The target is a bacterial reverse transcriptase-like protein.

Target sequence: MTQLLIHTDGASRGNPGQAAYSFLVRKAGSIIKEDAGKLGIMTNNQAEYTALVHALEFALNTHPDADVIIHSDSELMVKQVQGEYKVKSEELKPLCFEARELISKMKGSVRLVHVRREQNKDADQLCNDALDDLR

Starting binder sequence: MNLDDRLRFAREDIEEMAAEGLISEGEYEELFAMLEEAERTRDFDAVAELWEKIMRLYRRARQ

Every structure and binding effect described here is a computed prediction, not a measurement.

## Trial 1: position 6

In the binder's first helix, Arg6 packs against target Ile103 and hydrogen-bonds to the backbone of Ile103, Met106 and Gly108. With Arg6 to Leu, is the binder predicted to hold on as well as before?

Result: Yes, and even better. Leu6 gives up the hydrogen bonds and rests against Ile103 and Ser104, a patch that probably favors nonpolar packing. This variant becomes the parent sequence.

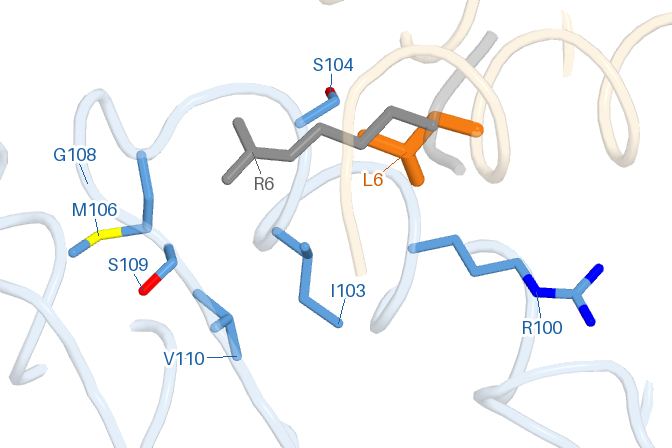
Arg6 to Leu near target Ile103 and Ser104, with the old side chain gray, the new one orange and target residues blue. Throughout, dashed lines are the polar contacts of just the one model drawn; only those that persist from model to model count as bonds in the text.

## Trial 2: positions 44 and 48

In the third helix, Phe44 touches target Lys107 and Ala48 touches target Lys105. Could Phe44 to Leu with Ala48 to Leu boost predicted affinity?

Result: No, it likely reduces binding sharply. No reliable bound structure emerges. Lost aromatic packing or crowding at position 48 could be responsible.

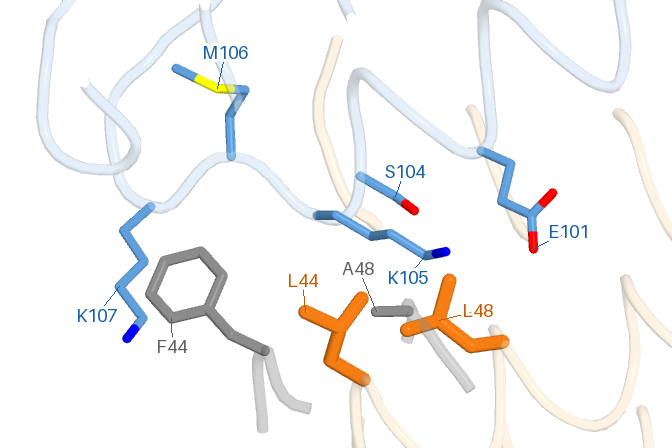
Phe44 to Leu and Ala48 to Leu near target Lys105 and Lys107.

## Trial 3: positions 54 and 62

Further along that helix, Ile54 lies against target Phe97, and Arg62 forms a salt bridge with target Glu90. Would Ile54 to Arg with Arg62 to Lys tighten or loosen the modelled grip?

Result: Loosen it greatly. The binder's placement becomes uncertain. Putting a charge beside Phe97 is the likelier cause, since the other mutation conserves charge.

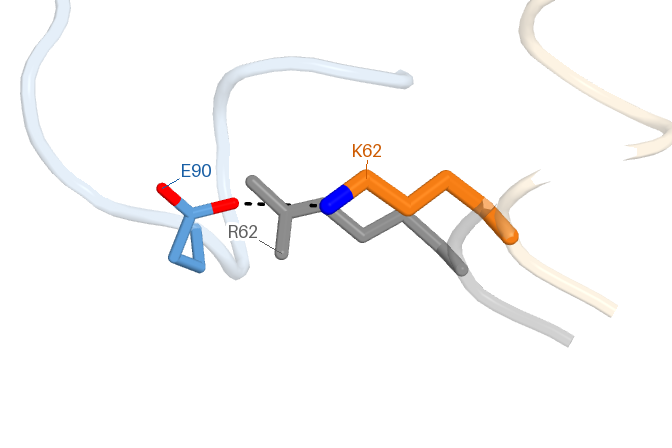
Arg62 to Lys near target Glu90.

## Trial 4: position 13

Asp13, in the first helix, touches target Phe97 and pairs with target Arg100. What is Asp13 to Asn expected to do to binding?

Result: It leaves binding about unchanged. Neutral Asn13 keeps the Phe97 contact and loses the salt bridge, which seems dispensable, though a new one between binder Arg59 and target Glu101 may compensate. The parent sequence stays.

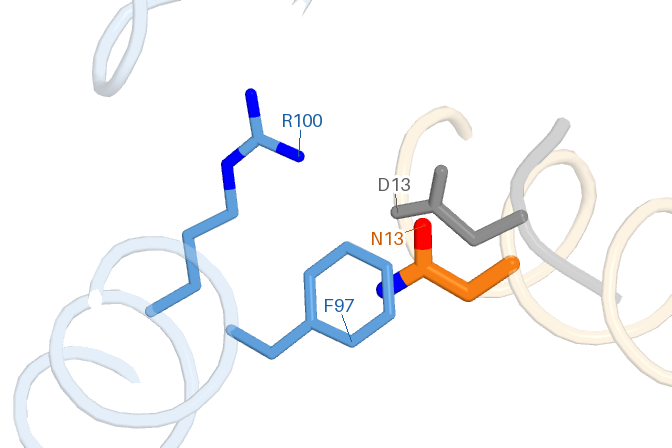
Asp13 to Asn near target Phe97 and Arg100.

## Trial 5: position 6

Leu6 sits against target Ile103 and Ser104. Does the Leu6 to Glu variant still hold on as well in the model?

Result: No, far less well. It finds no dependable binding position. Glutamate probably fails because it offers neither leucine's nonpolar surface nor arginine's ability to donate hydrogen bonds to the target backbone.

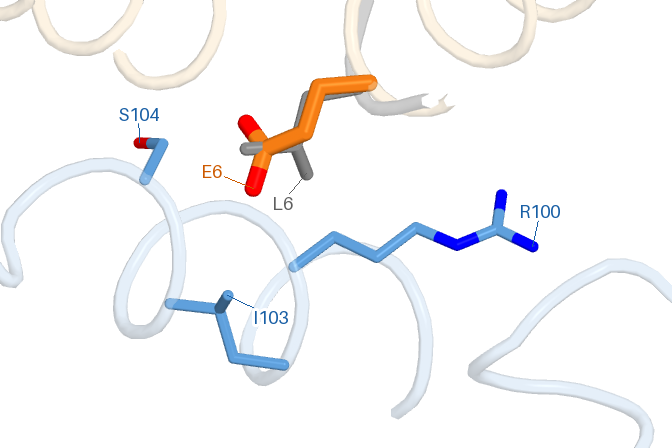
Leu6 to Glu, laid onto the earlier design's pose, near target Ile103 and Ser104.

## Trial 6: position 62

Near the binder's end, Arg62 packs and pairs with target Glu90. Could Arg62 to Met raise predicted affinity?

Result: No, binding likely stays level. Met62 makes no lasting contact with the target, suggesting that this parent sequence can spare the salt bridge. The mutation is not kept.

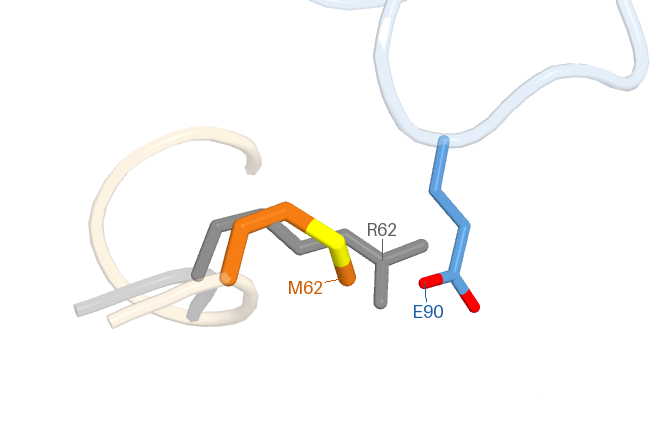
Arg62 to Met near target Glu90.

## Trial 7: position 62

Arg62 again starts out paired with target Glu90. Would Arg62 to Lys alone tighten or loosen the predicted grip?

Result: Neither, likely, so arginine stays. Lys62 preserves the positive charge and the salt bridge. This points to Ile54 to Arg as the damaging mutation in trial 3.

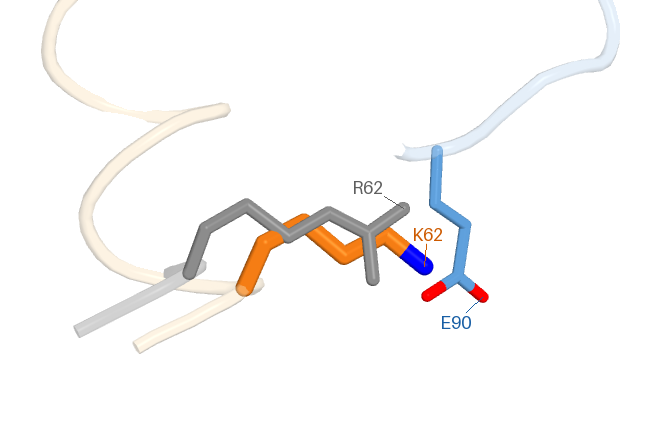
Arg62 to Lys beside target Glu90.

## Trial 8: positions 1 and 44

In the opening loop, Met1 nestles against target Val81, Gln82 and Ile103 and makes a backbone hydrogen bond with Val110. Phe44 touches target Lys107. What do Met1 to Leu and Phe44 to His do to computed binding?

Result: They enhance it greatly, and both enter the parent sequence. Leu1 keeps methionine's contacts, while His44 retains Lys107 and adds hydrogen bonds to the backbone of target Ser104 and Met106. Binder Leu3 and Val47 also reach Ser104. A ring that both packs and hydrogen-bonds plausibly helps, but the credit cannot be divided between the mutations.

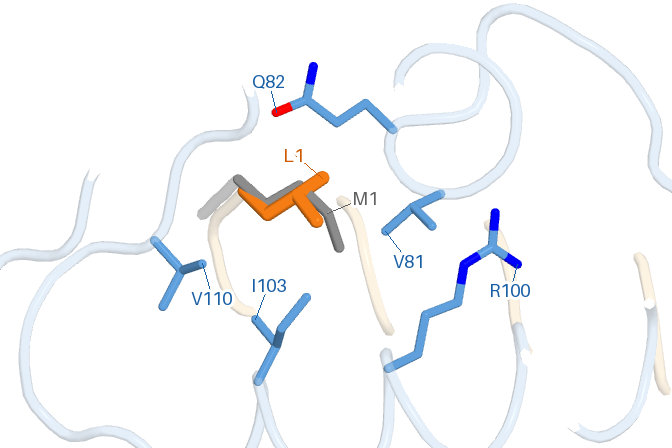
Met1 to Leu near target Val81, Gln82, Ile103 and Val110.

## Trial 9: positions 44 and 52

His44 bonds to the target backbone at Ser104 and Met106, and Glu52, on the same helix, touches target Glu101. With His44 to Glu and Glu52 to Asp, is the predicted hold as good as before?

Result: No, it is much weaker. Glu44 only grazes Ser104 and Lys107, and Asp52 places its negative charge near Glu101. Lost hydrogen bonds and repulsion may each contribute.

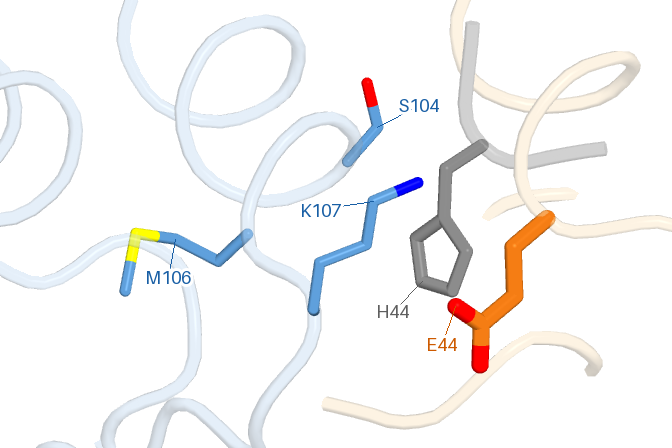
His44 to Glu near target Ser104, Met106 and Lys107.

## Trial 10: position 1

Leu1 tucks against target Val81, Gln82 and Ile103, with its backbone bonded to Val110. Could Leu1 to Ala boost expected affinity?

Result: No, it likely reduces binding severely. Ala1 loses steady contact, including the backbone bond. A methyl group is probably too small to anchor this loop.

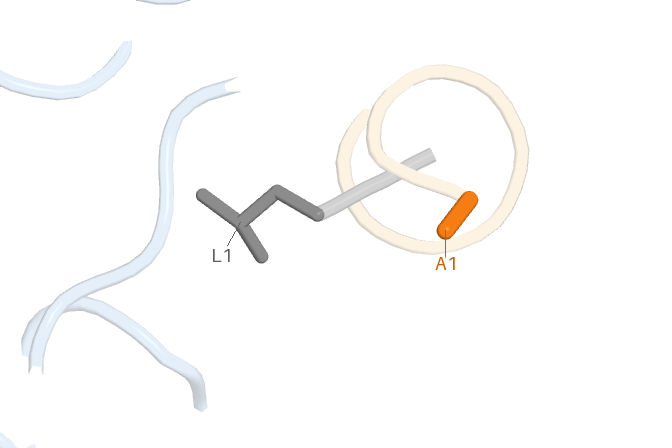
Leu1 to Ala, with the old binder laid onto the new pose and no target residue close enough to draw.

## Trial 11: position 1

Leu1 occupies the site formed by target Val81, Gln82 and Ile103. Would Leu1 to Trp tighten or loosen the modelled grip?

Result: Loosen it greatly. No convincing complex forms. The rigid indole is probably too bulky for a site that accommodates leucine and methionine.

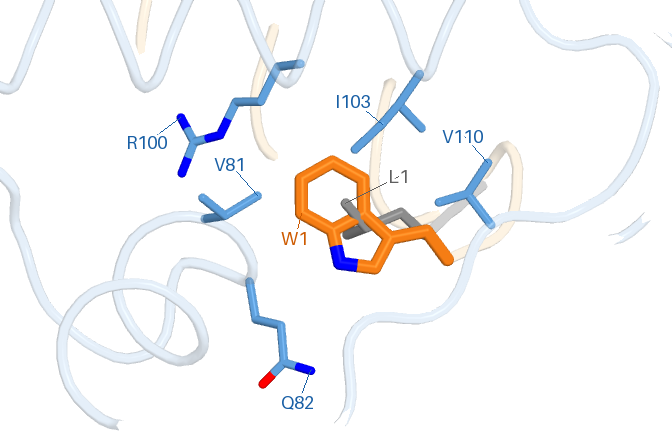
Leu1 to Trp near target Val81, Gln82 and Ile103.

## Trial 12: position 44

His44 packs against target Lys107 while bonding to the backbone of Ser104 and Met106. What does His44 to Arg do to predicted binding?

Result: It impairs binding. Arg44 keeps the Met106 bond and the Lys107 contact but loses the Ser104 bond. Its longer, positively charged side chain may fit less well beside the lysine.

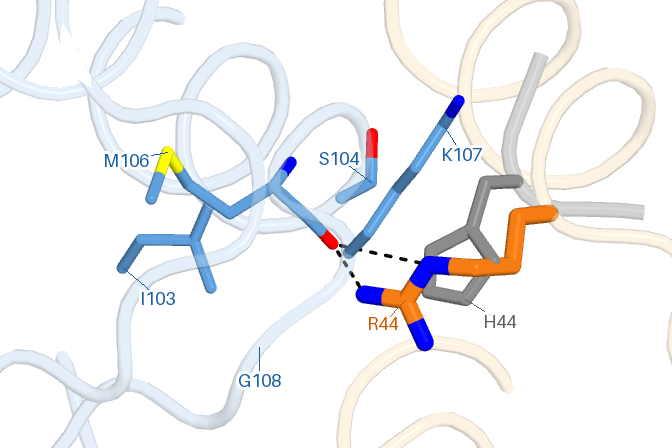
His44 to Arg near target Ser104, Met106 and Lys107.

## Trial 13: positions 9 and 20

In the first helix, Phe9 lies against target Gln82, Gly83 and Arg100, while Glu20 has no stable target contact. With Phe9 to His and Glu20 to His, is the binder expected to hold on as well?

Result: No, far less well. His9 hydrogen-bonds to the Gln82 backbone and still touches Gly83 and Arg100, while His20 makes no steady contact. Losing phenylalanine's larger nonpolar face is the likelier cause, though neither mutation is tested alone.

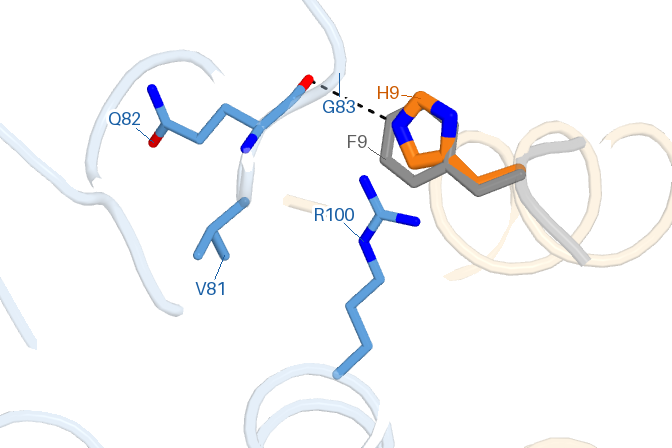
Phe9 to His near target Gln82, Gly83 and Arg100.

## Trial 14: position 62

In the current parent sequence, Arg62 meets target Glu90 through packing, a salt bridge and a hydrogen bond to its backbone. Could Arg62 to Gln improve predicted affinity?

Result: No, it likely reduces binding sharply. Gln62 scarcely reaches Glu90, and binder Leu1, Leu3 and Leu6 lose contacts at the far end. Since methionine was tolerated in an earlier parent sequence, lost charge alone does not explain this.

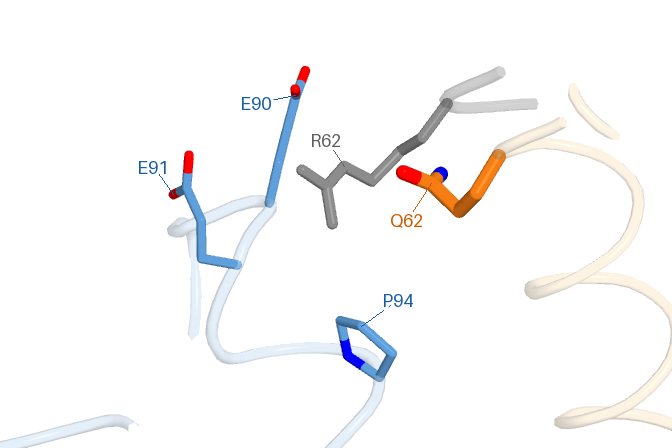
Arg62 to Gln near target Glu90, Glu91 and Pro94.

## Trial 15: position 54

Ile54 rests on target Phe97. Would Ile54 to Met tighten or loosen the computed grip?

Result: Tighten it, and this variant becomes the parent sequence. Met54 keeps the contact, and binder Met17 now reaches Phe97 too. A flexible, unbranched nonpolar side chain may let the helices settle around the ring, outweighing contacts lost with target Lys86 and Ser104.

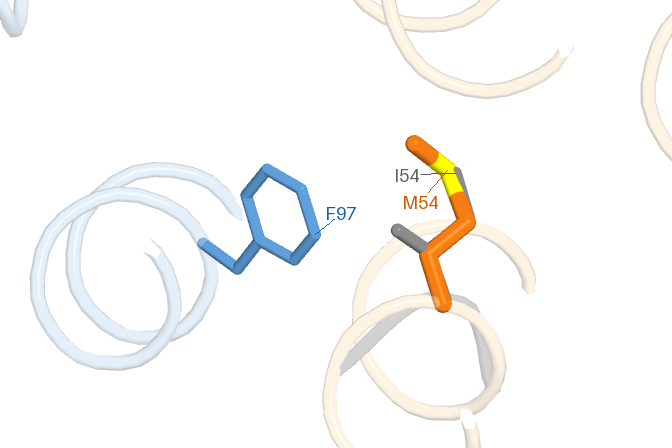
Ile54 to Met near target Phe97.

## Trial 16: position 52

Glu52 touches target Glu101, another acid. What is Glu52 to Gln predicted to do to binding?

Result: It leaves binding about level and is not kept. Gln52 removes the like charge and hydrogen-bonds to Glu101, but this apparently counts for little, perhaps because water competes for the same groups.

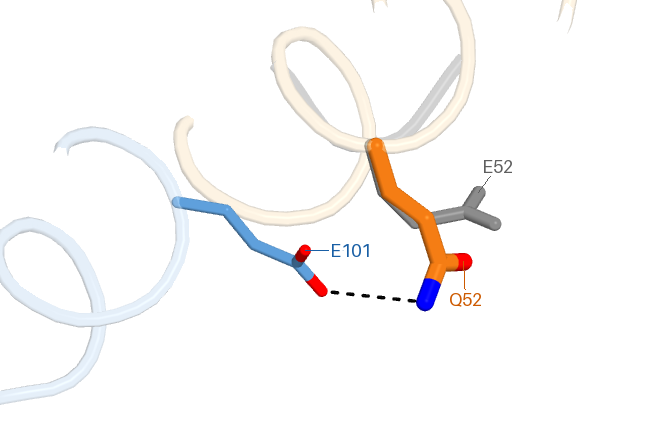
Glu52 to Gln near target Glu101.

## Trial 17: position 51

Trp51, in the third helix, spans target Phe97, Arg100 and Glu101. Does the Trp51 to Phe variant hold on as well in the model?

Result: Yes, about as well. Phe51 touches the same residues, so a smaller aromatic ring seems sufficient. The parent sequence keeps tryptophan.

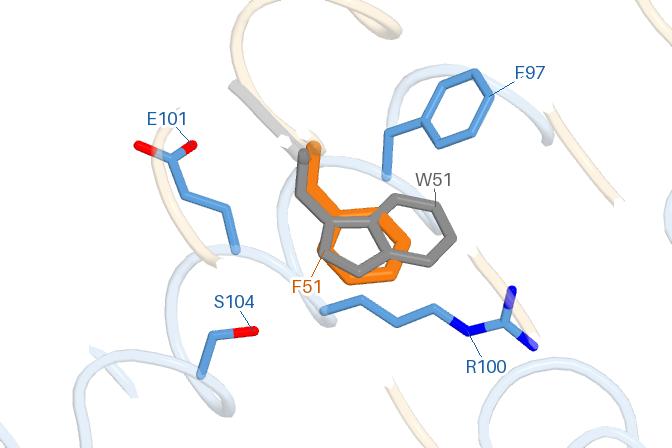
Trp51 to Phe near target Phe97, Arg100 and Glu101.

## Trial 18: position 44

His44 bonds to the backbone of target Ser104 and Met106 and leans on Lys107. Could His44 to Asp boost predicted affinity?

Result: No, it likely reduces binding greatly. Asp44 merely brushes Ser104. Despite the nearby lysine, a carboxylate probably fits poorly because it cannot donate hydrogen bonds to backbone carbonyls.

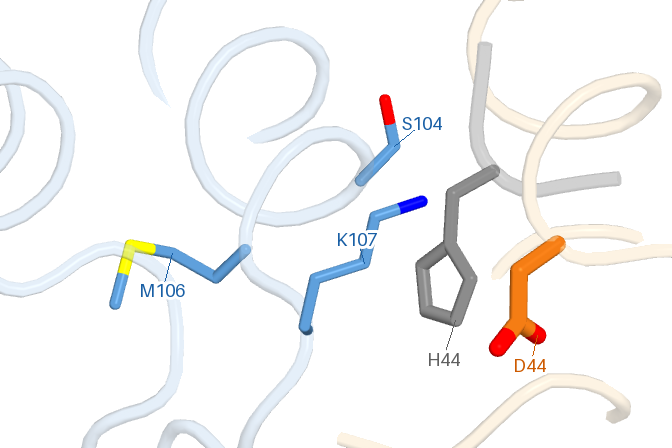
His44 to Asp near target Ser104, Met106 and Lys107.

## What the predictions favor

The best design comes from trial 15 and carries Met1 to Leu, Arg6 to Leu, Phe44 to His and Ile54 to Met. It is predicted to bind far better than the starting binder, with a confidently modelled interface.

Final binder sequence: LNLDDLLRFAREDIEEMAAEGLISEGEYEELFAMLEEAERTRDHDAVAELWEKMMRLYRRARQ

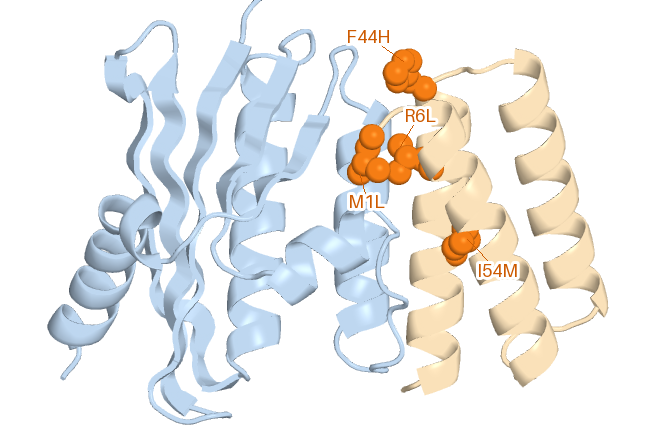
The final complex, with the target pale blue, the binder pale orange and side chains that differ from the start as orange spheres.

The predictions favor nonpolar packing along the target helix that bears Phe97, Arg100 and Ser104. That means leucine at binder position 6, methionine at 54, an aromatic ring at 51 and probably phenylalanine at 9. Binder Met17, Met55 and Tyr58 also surround Phe97, though they are untested. Nearby, a medium-sized nonpolar residue at position 1 fits against target Val81, Gln82 and Ile103, and histidine at 44 reaches the target backbone at Ser104 and Met106.

Charge seems to matter less at binder positions 13 and 52, where amides are tolerated. At 62, arginine is the safe choice, since replacements give mixed predictions. The models argue against very small or very bulky residues at position 1, acids at 6 or 44, arginine at 44 or 54, and glutamine at 62.